Supplementary Note: Residue Swaps in a Nanobody Facing a Tryptophan- and Aspartate-Rich Surface of NA

The surface covered by the binder combines exposed tryptophans, several aspartates and a short hydrophobic edge. It belongs to NA, a protein from Desulfovibrionaceae, and the binder is a nanobody. Nothing was tested at the bench: the structures and every effect on binding are a model's predictions. Both chains are numbered sequentially from their first residue.

Target sequence: MGYRSDVGLALTQAAVQTLNEKMNALDKTSEAFAVITDFFAYADKHFEDTDSGSEVYLWEHLKWYEEFPDVGFIEHLLAELDWDDFLFIRIGEELEDIDTRGSFWDNPFDLGISRSIVISDPND
Starting nanobody: EVQLVESGGGLVQAGGSLRLFCAASGFTLSDYETAWLRQAPGKRREWVALIRPDGIIRYADSVKDRFTISRDNAKNTVSLQMNSLKPEDTAIYFCARRDLYVPALWGQGTQVTVSS

In the starting model, target Trp105 was the centerpiece, contacted by binder Glu33, Ala35, Leu37, Ala96, Arg98 and Trp106. Binder Trp47 and Arg58 lay against target Trp83, while Arg44 formed a salt bridge with target Asp85. Binder Leu100 and Tyr101, in CDR3, met target Ile113. Binder Glu46 sat close to target Asp84, an unfavorable pairing of like charges. Each mutant below was compared with the parent, the best design at that point.

1. Mutant 1 carried the swap Thr34→Arg in CDR1. Predicted affinity decreased, and the starting design remained the parent. Thr34 had made only marginal contact with target Trp105. The model found no reliable placement for the mutant, so no contacts could be assigned to Arg34. A long, charged side chain was probably hard to fit beside this aromatic residue.

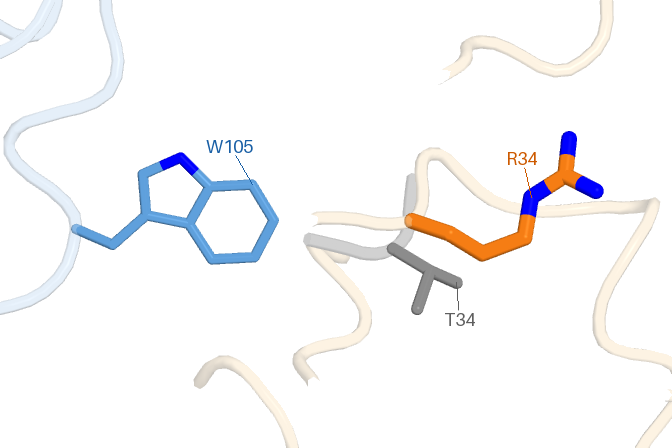
Close-up of Thr34→Arg near target Trp105, with the old side chain in gray, the new one in orange and the target's residue in blue. Throughout, dashed lines are the polar contacts of just the one model drawn; the text goes by what most predictions agree on, which may be fewer bonds.

2. Mutant 2 carried Leu100→Val in CDR3. The swap was predicted to destabilize the complex, and the parent was kept. Leu100 had packed against target Ile113 and shared a backbone-to-backbone hydrogen bond with it. No dependable pose emerged for Val100. The shorter side chain may have filled the hydrophobic contact less well.

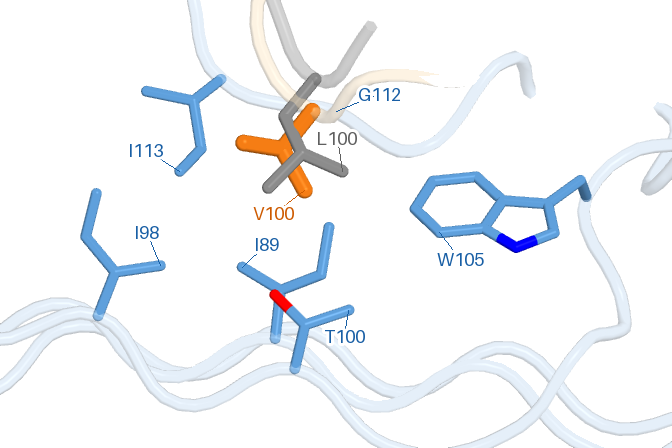
Close-up of Leu100→Val with target residues Ile89, Ile98, Thr100, Trp105, Gly112 and Ile113.

3. Mutant 3 carried Ala35→Leu in CDR1. The modelled interaction became weaker, leaving the parent unchanged. The small Ala35 had rested against target Trp105, but the model could not settle on a position for Leu35. The likeliest reason is size: the larger side chain may have crowded the tryptophan.

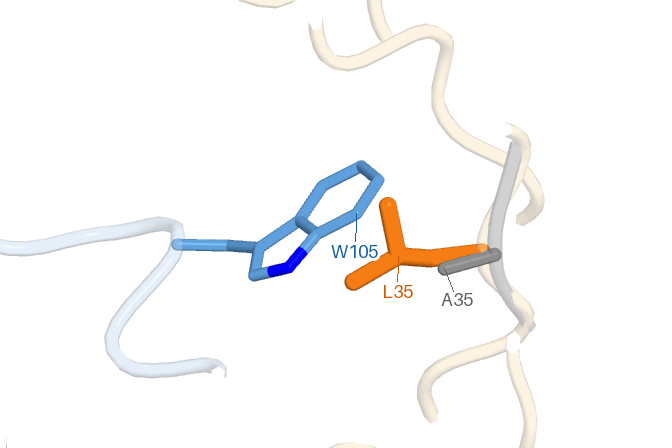
Close-up of Ala35→Leu beside target Trp105, with the variant laid onto the parent's pose.

4. Mutant 4 combined Arg58→Met in CDR2 with Arg98→Ile in CDR3. Predicted affinity decreased, and the parent stood. Arg58 had packed on target Trp83; Arg98 had packed on target Trp105 while its side chain hydrogen-bonded to the backbone of target Gly102. The new contacts could not be read with confidence. Both swaps removed a positive charge near an acidic surface, which may have contributed, but the pair cannot be separated.

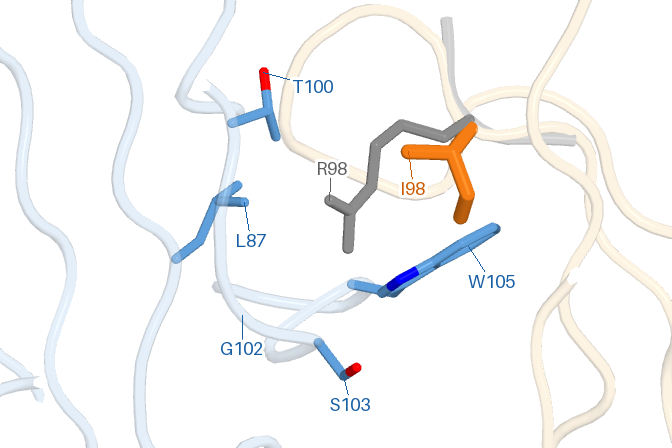
Close-up of Arg98→Ile with target residues Leu87, Thr100, Gly102, Ser103 and Trp105, with the variant laid onto the parent's pose.

5. Mutant 5 carried Leu50→Phe in CDR2. Predicted affinity increased by a large margin, and this mutant became the new parent. Leu50 had only grazed target Trp83 and Ser103, whereas Phe50 packed against Trp83, Asp84, Ser103 and Trp105. Binder Trp47 also gained contact with target Asp106. The broad aromatic ring probably suited a surface flanked by two tryptophans.

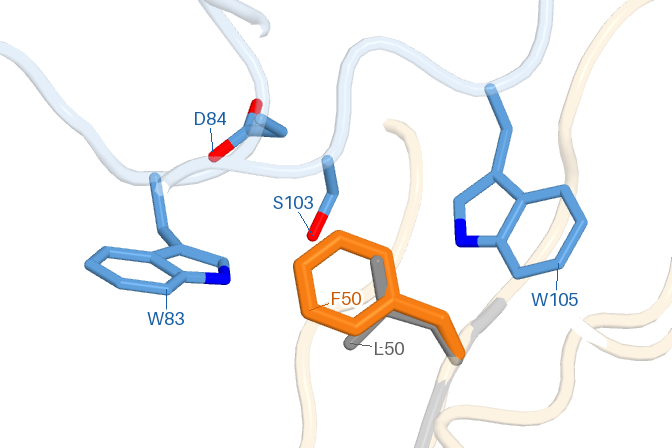
Close-up of Leu50→Phe with target residues Trp83, Asp84, Ser103 and Trp105, with the old binder laid onto the new pose.

6. Mutant 6 carried Arg58→Lys in CDR2. Predicted affinity was essentially unchanged, so the Phe50 parent was retained. In that parent, Arg58 formed salt bridges with target Asp82 and Asp84 and packed on Asp82. Lys58 kept the salt bridge with Asp84, and packed there, but gave up Asp82. Preserving the positive charge may explain why so little changed.

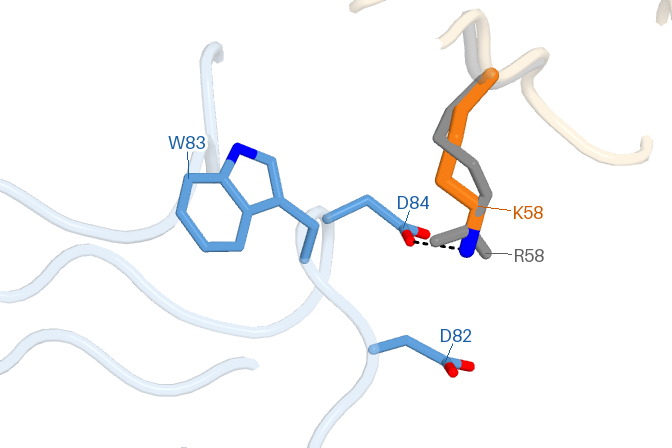
Close-up of Arg58→Lys with target residues Asp82, Trp83 and Asp84.

7. Mutant 7 carried Ala35→Leu again, this time in the Phe50 parent. The complex was predicted to be strongly destabilized, and the parent was not replaced. Ala35 still lay against target Trp105, and once more no credible pose was obtained for Leu35. Crowding by the larger side chain remained the simplest inference.

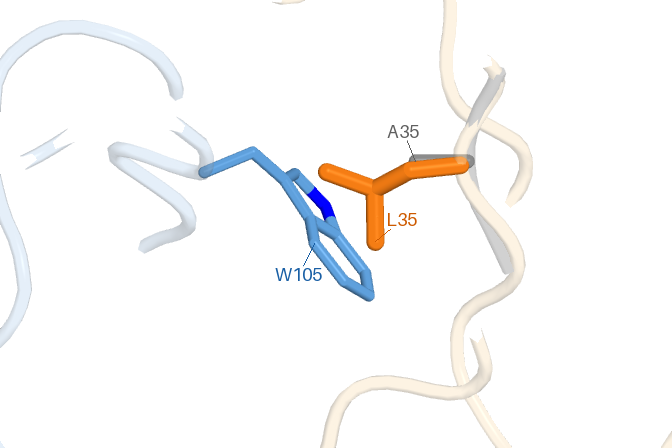
Close-up of Ala35→Leu beside target Trp105 in the Phe50 background, with the variant laid onto the parent's pose.

8. Mutant 8 carried Ala104→Ile in CDR3. The modelled interaction weakened greatly, and the parent was kept. Both Ala104 and Ile104 packed on target Trp105, but the binder shifted. Glu33 lost a hydrogen bond to target Ser103, Arg44 lost its salt bridge with Asp49, and the backbone of Trp47 lost a hydrogen bond to Asp106; Arg58 gained packing on Trp83. The bulk of isoleucine may have forced the shift.

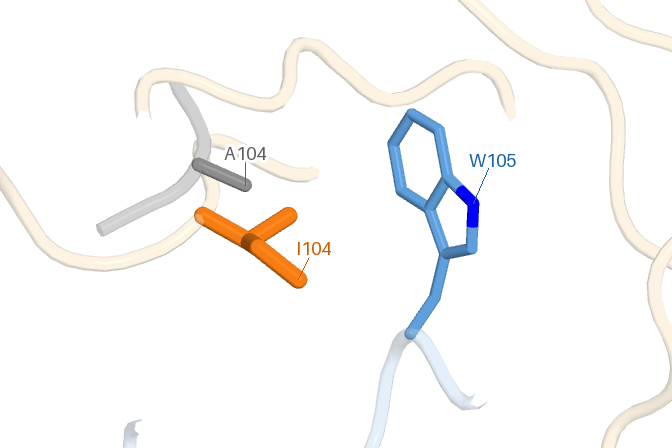
Close-up of Ala104→Ile beside target Trp105.

9. Mutant 9 carried Thr34→Pro in CDR1. A large fall in predicted affinity followed, and the parent was unaltered. Thr34 touched target Trp105 only lightly, so little direct contact was at stake. The model offered no firm placement for Pro34. Proline's rigid backbone may have disturbed the loop.

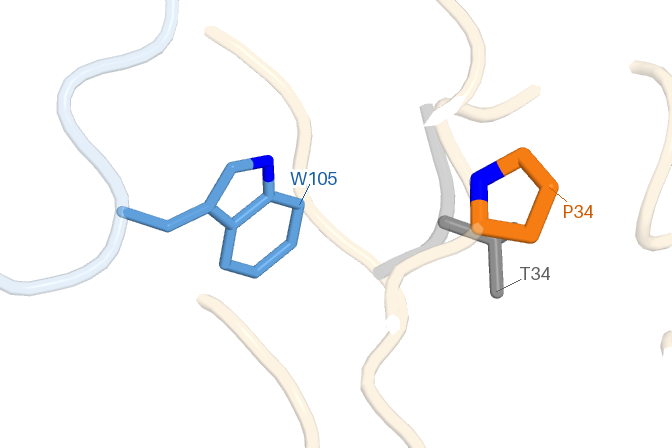
Close-up of Thr34→Pro near target Trp105, with the variant laid onto the parent's pose.

10. Mutant 10 combined Phe50→Trp and Arg58→Met, both in CDR2. Together they were predicted to destabilize the complex severely, and the parent held its place. Phe50 had packed across target Trp83, Asp84, Ser103 and Trp105, while Arg58 had bridged Asp82 and Asp84. The model could not place the altered loop reliably. Extra bulk at 50 and lost charge at 58 are both plausible causes, and neither was isolated.

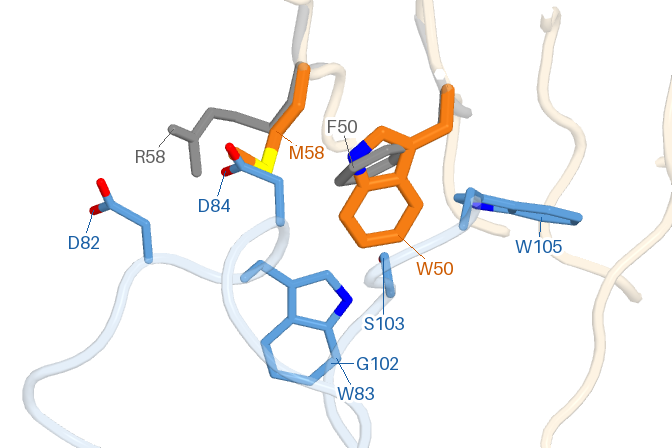
Close-up of Phe50→Trp and Arg58→Met with target residues Asp82, Trp83, Asp84, Gly102, Ser103 and Trp105, with the variant laid onto the parent's pose.

11. Mutant 11 combined Arg58→Lys in CDR2 with Arg98→Phe in CDR3. Predicted affinity dropped sharply, and the parent remained. Arg98 had packed on target Trp105, with its side chain hydrogen-bonded to the backbone of target Ser103. Neither new residue received a trustworthy position. Because Lys58 alone had made little difference in this parent, the loss of Arg98's polar, charged group was the likelier problem, though the pairing left some doubt.

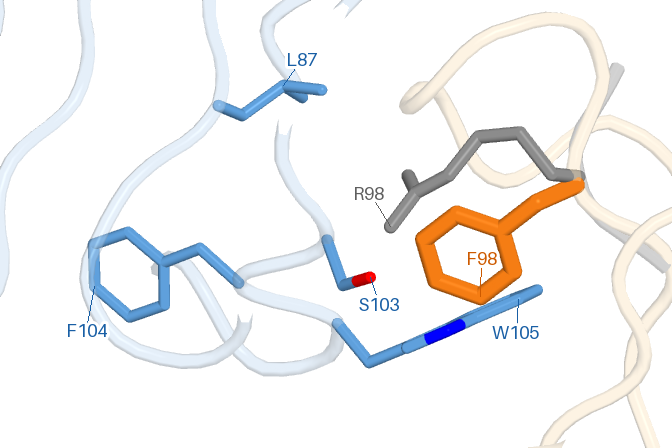
Close-up of Arg98→Phe with target residues Leu87, Ser103, Phe104 and Trp105, with the variant laid onto the parent's pose.

12. Mutant 12 combined Glu33→Asp in CDR1 with Leu100→Ile in CDR3. The modelled interaction became far weaker, and the parent was unchanged. Glu33 had hydrogen-bonded to target Ser103 and Trp105 and packed on the latter; Leu100 had packed on target Ile98 and Ile113. No new contacts could be assigned. Aspartate's shorter reach may have mattered, but so may the altered shape at 100.

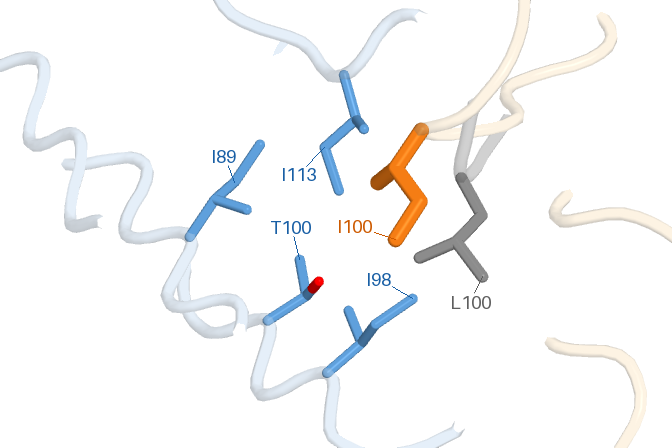
Close-up of Leu100→Ile with target residues Ile89, Ile98, Thr100 and Ile113.

13. Mutant 13 carried Pro103→His in CDR3. The swap was predicted to stabilize the complex, and it was carried forward in a new parent. Pro103 had no steady contact with the target, whereas the His103 side chain hydrogen-bonded to the backbone of target Ile113. Nearby, Tyr101 gained a backbone-to-backbone hydrogen bond with Ile113, and Val102 packed on Ile89. A polar side chain able to hydrogen-bond probably helped here.

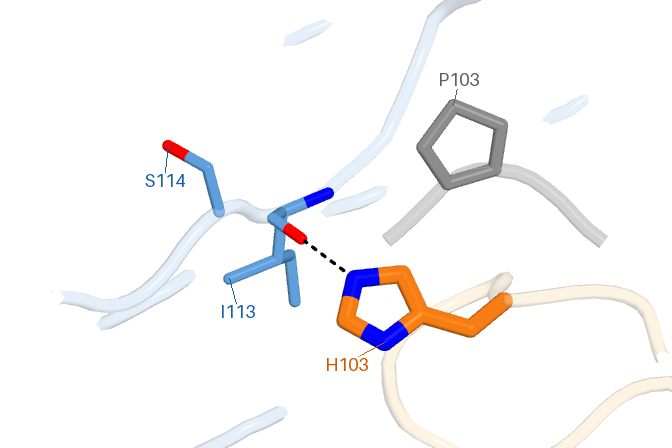
Close-up of Pro103→His with target residues Ile113 and Ser114.

14. Mutant 14 carried Arg98→Lys in CDR3. Predicted affinity decreased, and the His103 parent was retained. Lys98 reproduced Arg98's packing on target Trp105 and its side-chain hydrogen bond to the backbone of Ser103. Glu33 even gained a hydrogen bond to Trp83, and Val102 gained packing on Thr100 and Gly112. These contacts do not explain the decline.

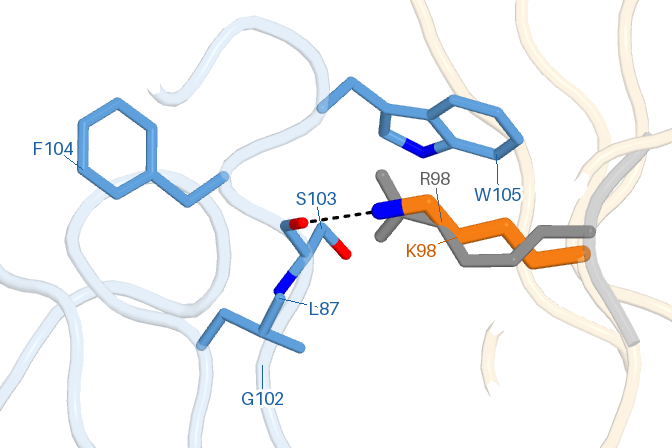
Close-up of Arg98→Lys with target residues Leu87, Gly102, Ser103, Phe104 and Trp105.

15. Mutant 15 combined Arg58→Tyr in CDR2 with Ala104→Val in CDR3. Predicted affinity increased, and both swaps passed into a new parent. Arg58's salt bridge with target Asp84 gave way to Tyr58 packing on Trp83 and Asp84. Val104 packed on Trp105, which Ala104 had only brushed. Glu33 gained a hydrogen bond to Trp83, while Trp47 and Val102 gained packing on Trp105 and Gly112. The contacts of Tyr101 and His103 with Ile113 disappeared. Added aromatic and hydrophobic packing may have outweighed these losses, but the swaps' shares are unknown.

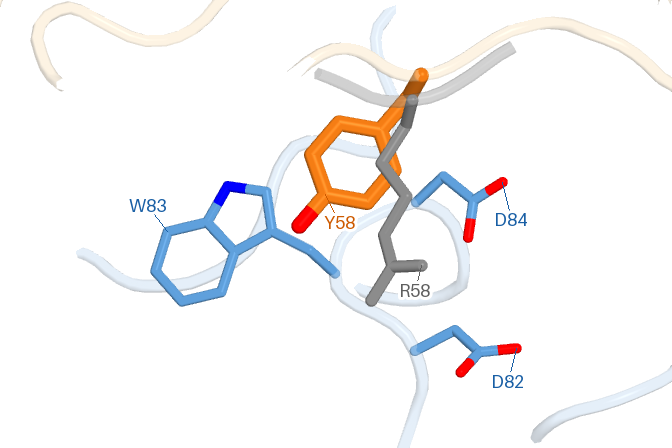
Close-up of Arg58→Tyr with target residues Asp82, Trp83 and Asp84.

16. Mutant 16 carried Arg98→Gln in CDR3. The modelled interaction grew weaker, and the parent was kept. Gln98 still packed on target Trp105 but lost Arg98's packing on Ser103 and the hydrogen bond to its backbone. Glu33 also lost its hydrogen bond to Trp83. Tyr101 regained contact with Ile113, and Val102 reached Leu87. Losing the positive charge and its hydrogen bond may have cost more than these gains returned.

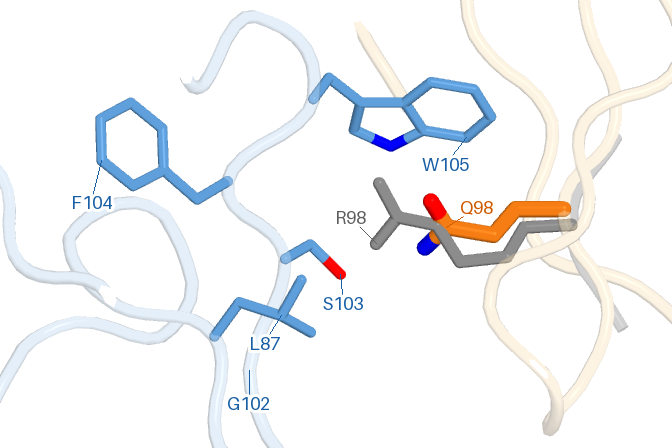
Close-up of Arg98→Gln with target residues Leu87, Gly102, Ser103, Phe104 and Trp105.

17. Mutant 17 carried Arg98→Phe in CDR3, now as a lone swap. It was predicted to destabilize the complex greatly, and the parent was not displaced. Arg98 had packed on target Ser103 and Trp105 and hydrogen-bonded through its side chain to the Ser103 backbone. The model reached no convincing pose for Phe98. An aromatic ring cannot replace arginine's charge or hydrogen bonding, a probable reason for the drop.

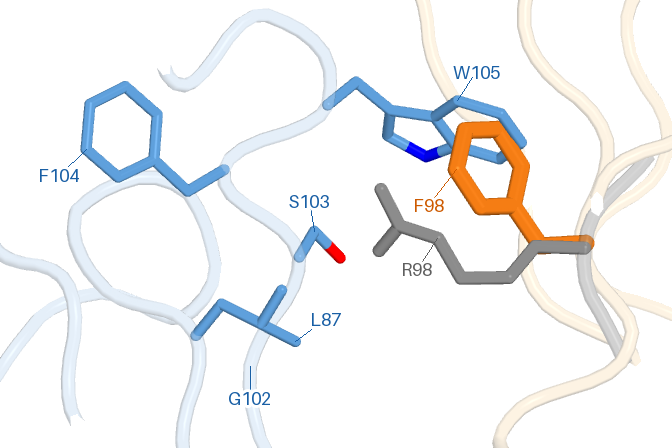
Close-up of Arg98→Phe with target residues Leu87, Gly102, Ser103, Phe104 and Trp105, with the variant laid onto the parent's pose.

The best design overall was mutant 15, with Phe50, Tyr58, His103 and Val104. Its predicted affinity was far above that of the starting nanobody, and its modelled interface was confident.

Final nanobody: EVQLVESGGGLVQAGGSLRLFCAASGFTLSDYETAWLRQAPGKRREWVAFIRPDGIIYYADSVKDRFTISRDNAKNTVSLQMNSLKPEDTAIYFCARRDLYVHVLWGQGTQVTVSS

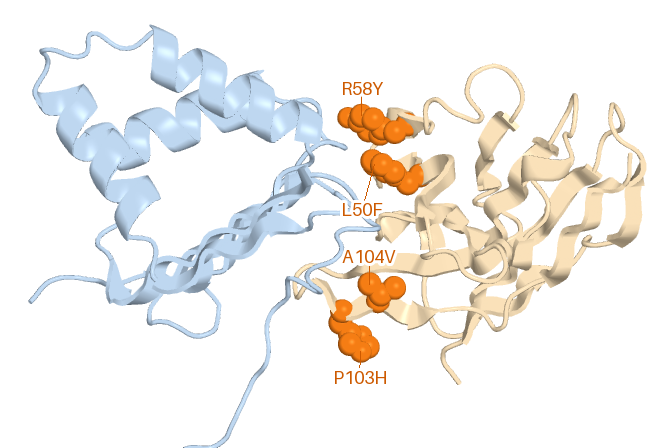
The whole final complex, with the target in pale blue, the binder in pale orange and the side chains that differ from the start as orange spheres.

What this target wants from a binder, according to the predictions, is close packing around its Trp105 and Trp83, supported by polar contacts. At position 50 they favored Phe over Leu; Trp failed only alongside Met58, so its own effect is unknown. Position 35 favored small Ala, since Leu lost in both parents. Position 104 tolerated Val in a winning pair, whereas Ile alone was strongly unfavorable. Thr34 was best left alone, as both Arg and Pro weakened the modelled complex.

Position 98 favored Arg: Lys, Gln and Phe each lost as single swaps, although the contacts do not show why Lys fell short. Position 58 accepted Arg or Lys equally and may prefer Tyr, which was tested only with Val104. Glu33 merits keeping for its modelled hydrogen bonds, and Arg44 for its salt bridges with target Asp49 and Asp51, though Glu33 was tested only in a pair and Arg44 never was. Along the hydrophobic edge, Leu100 was favored over Val, with Ile unresolved. His103 improved on Pro, yet its hydrogen bond was absent from the final model, so its lasting role is uncertain. The predictions advise against extra bulk at 35, isoleucine at 104 and loss of arginine at 98.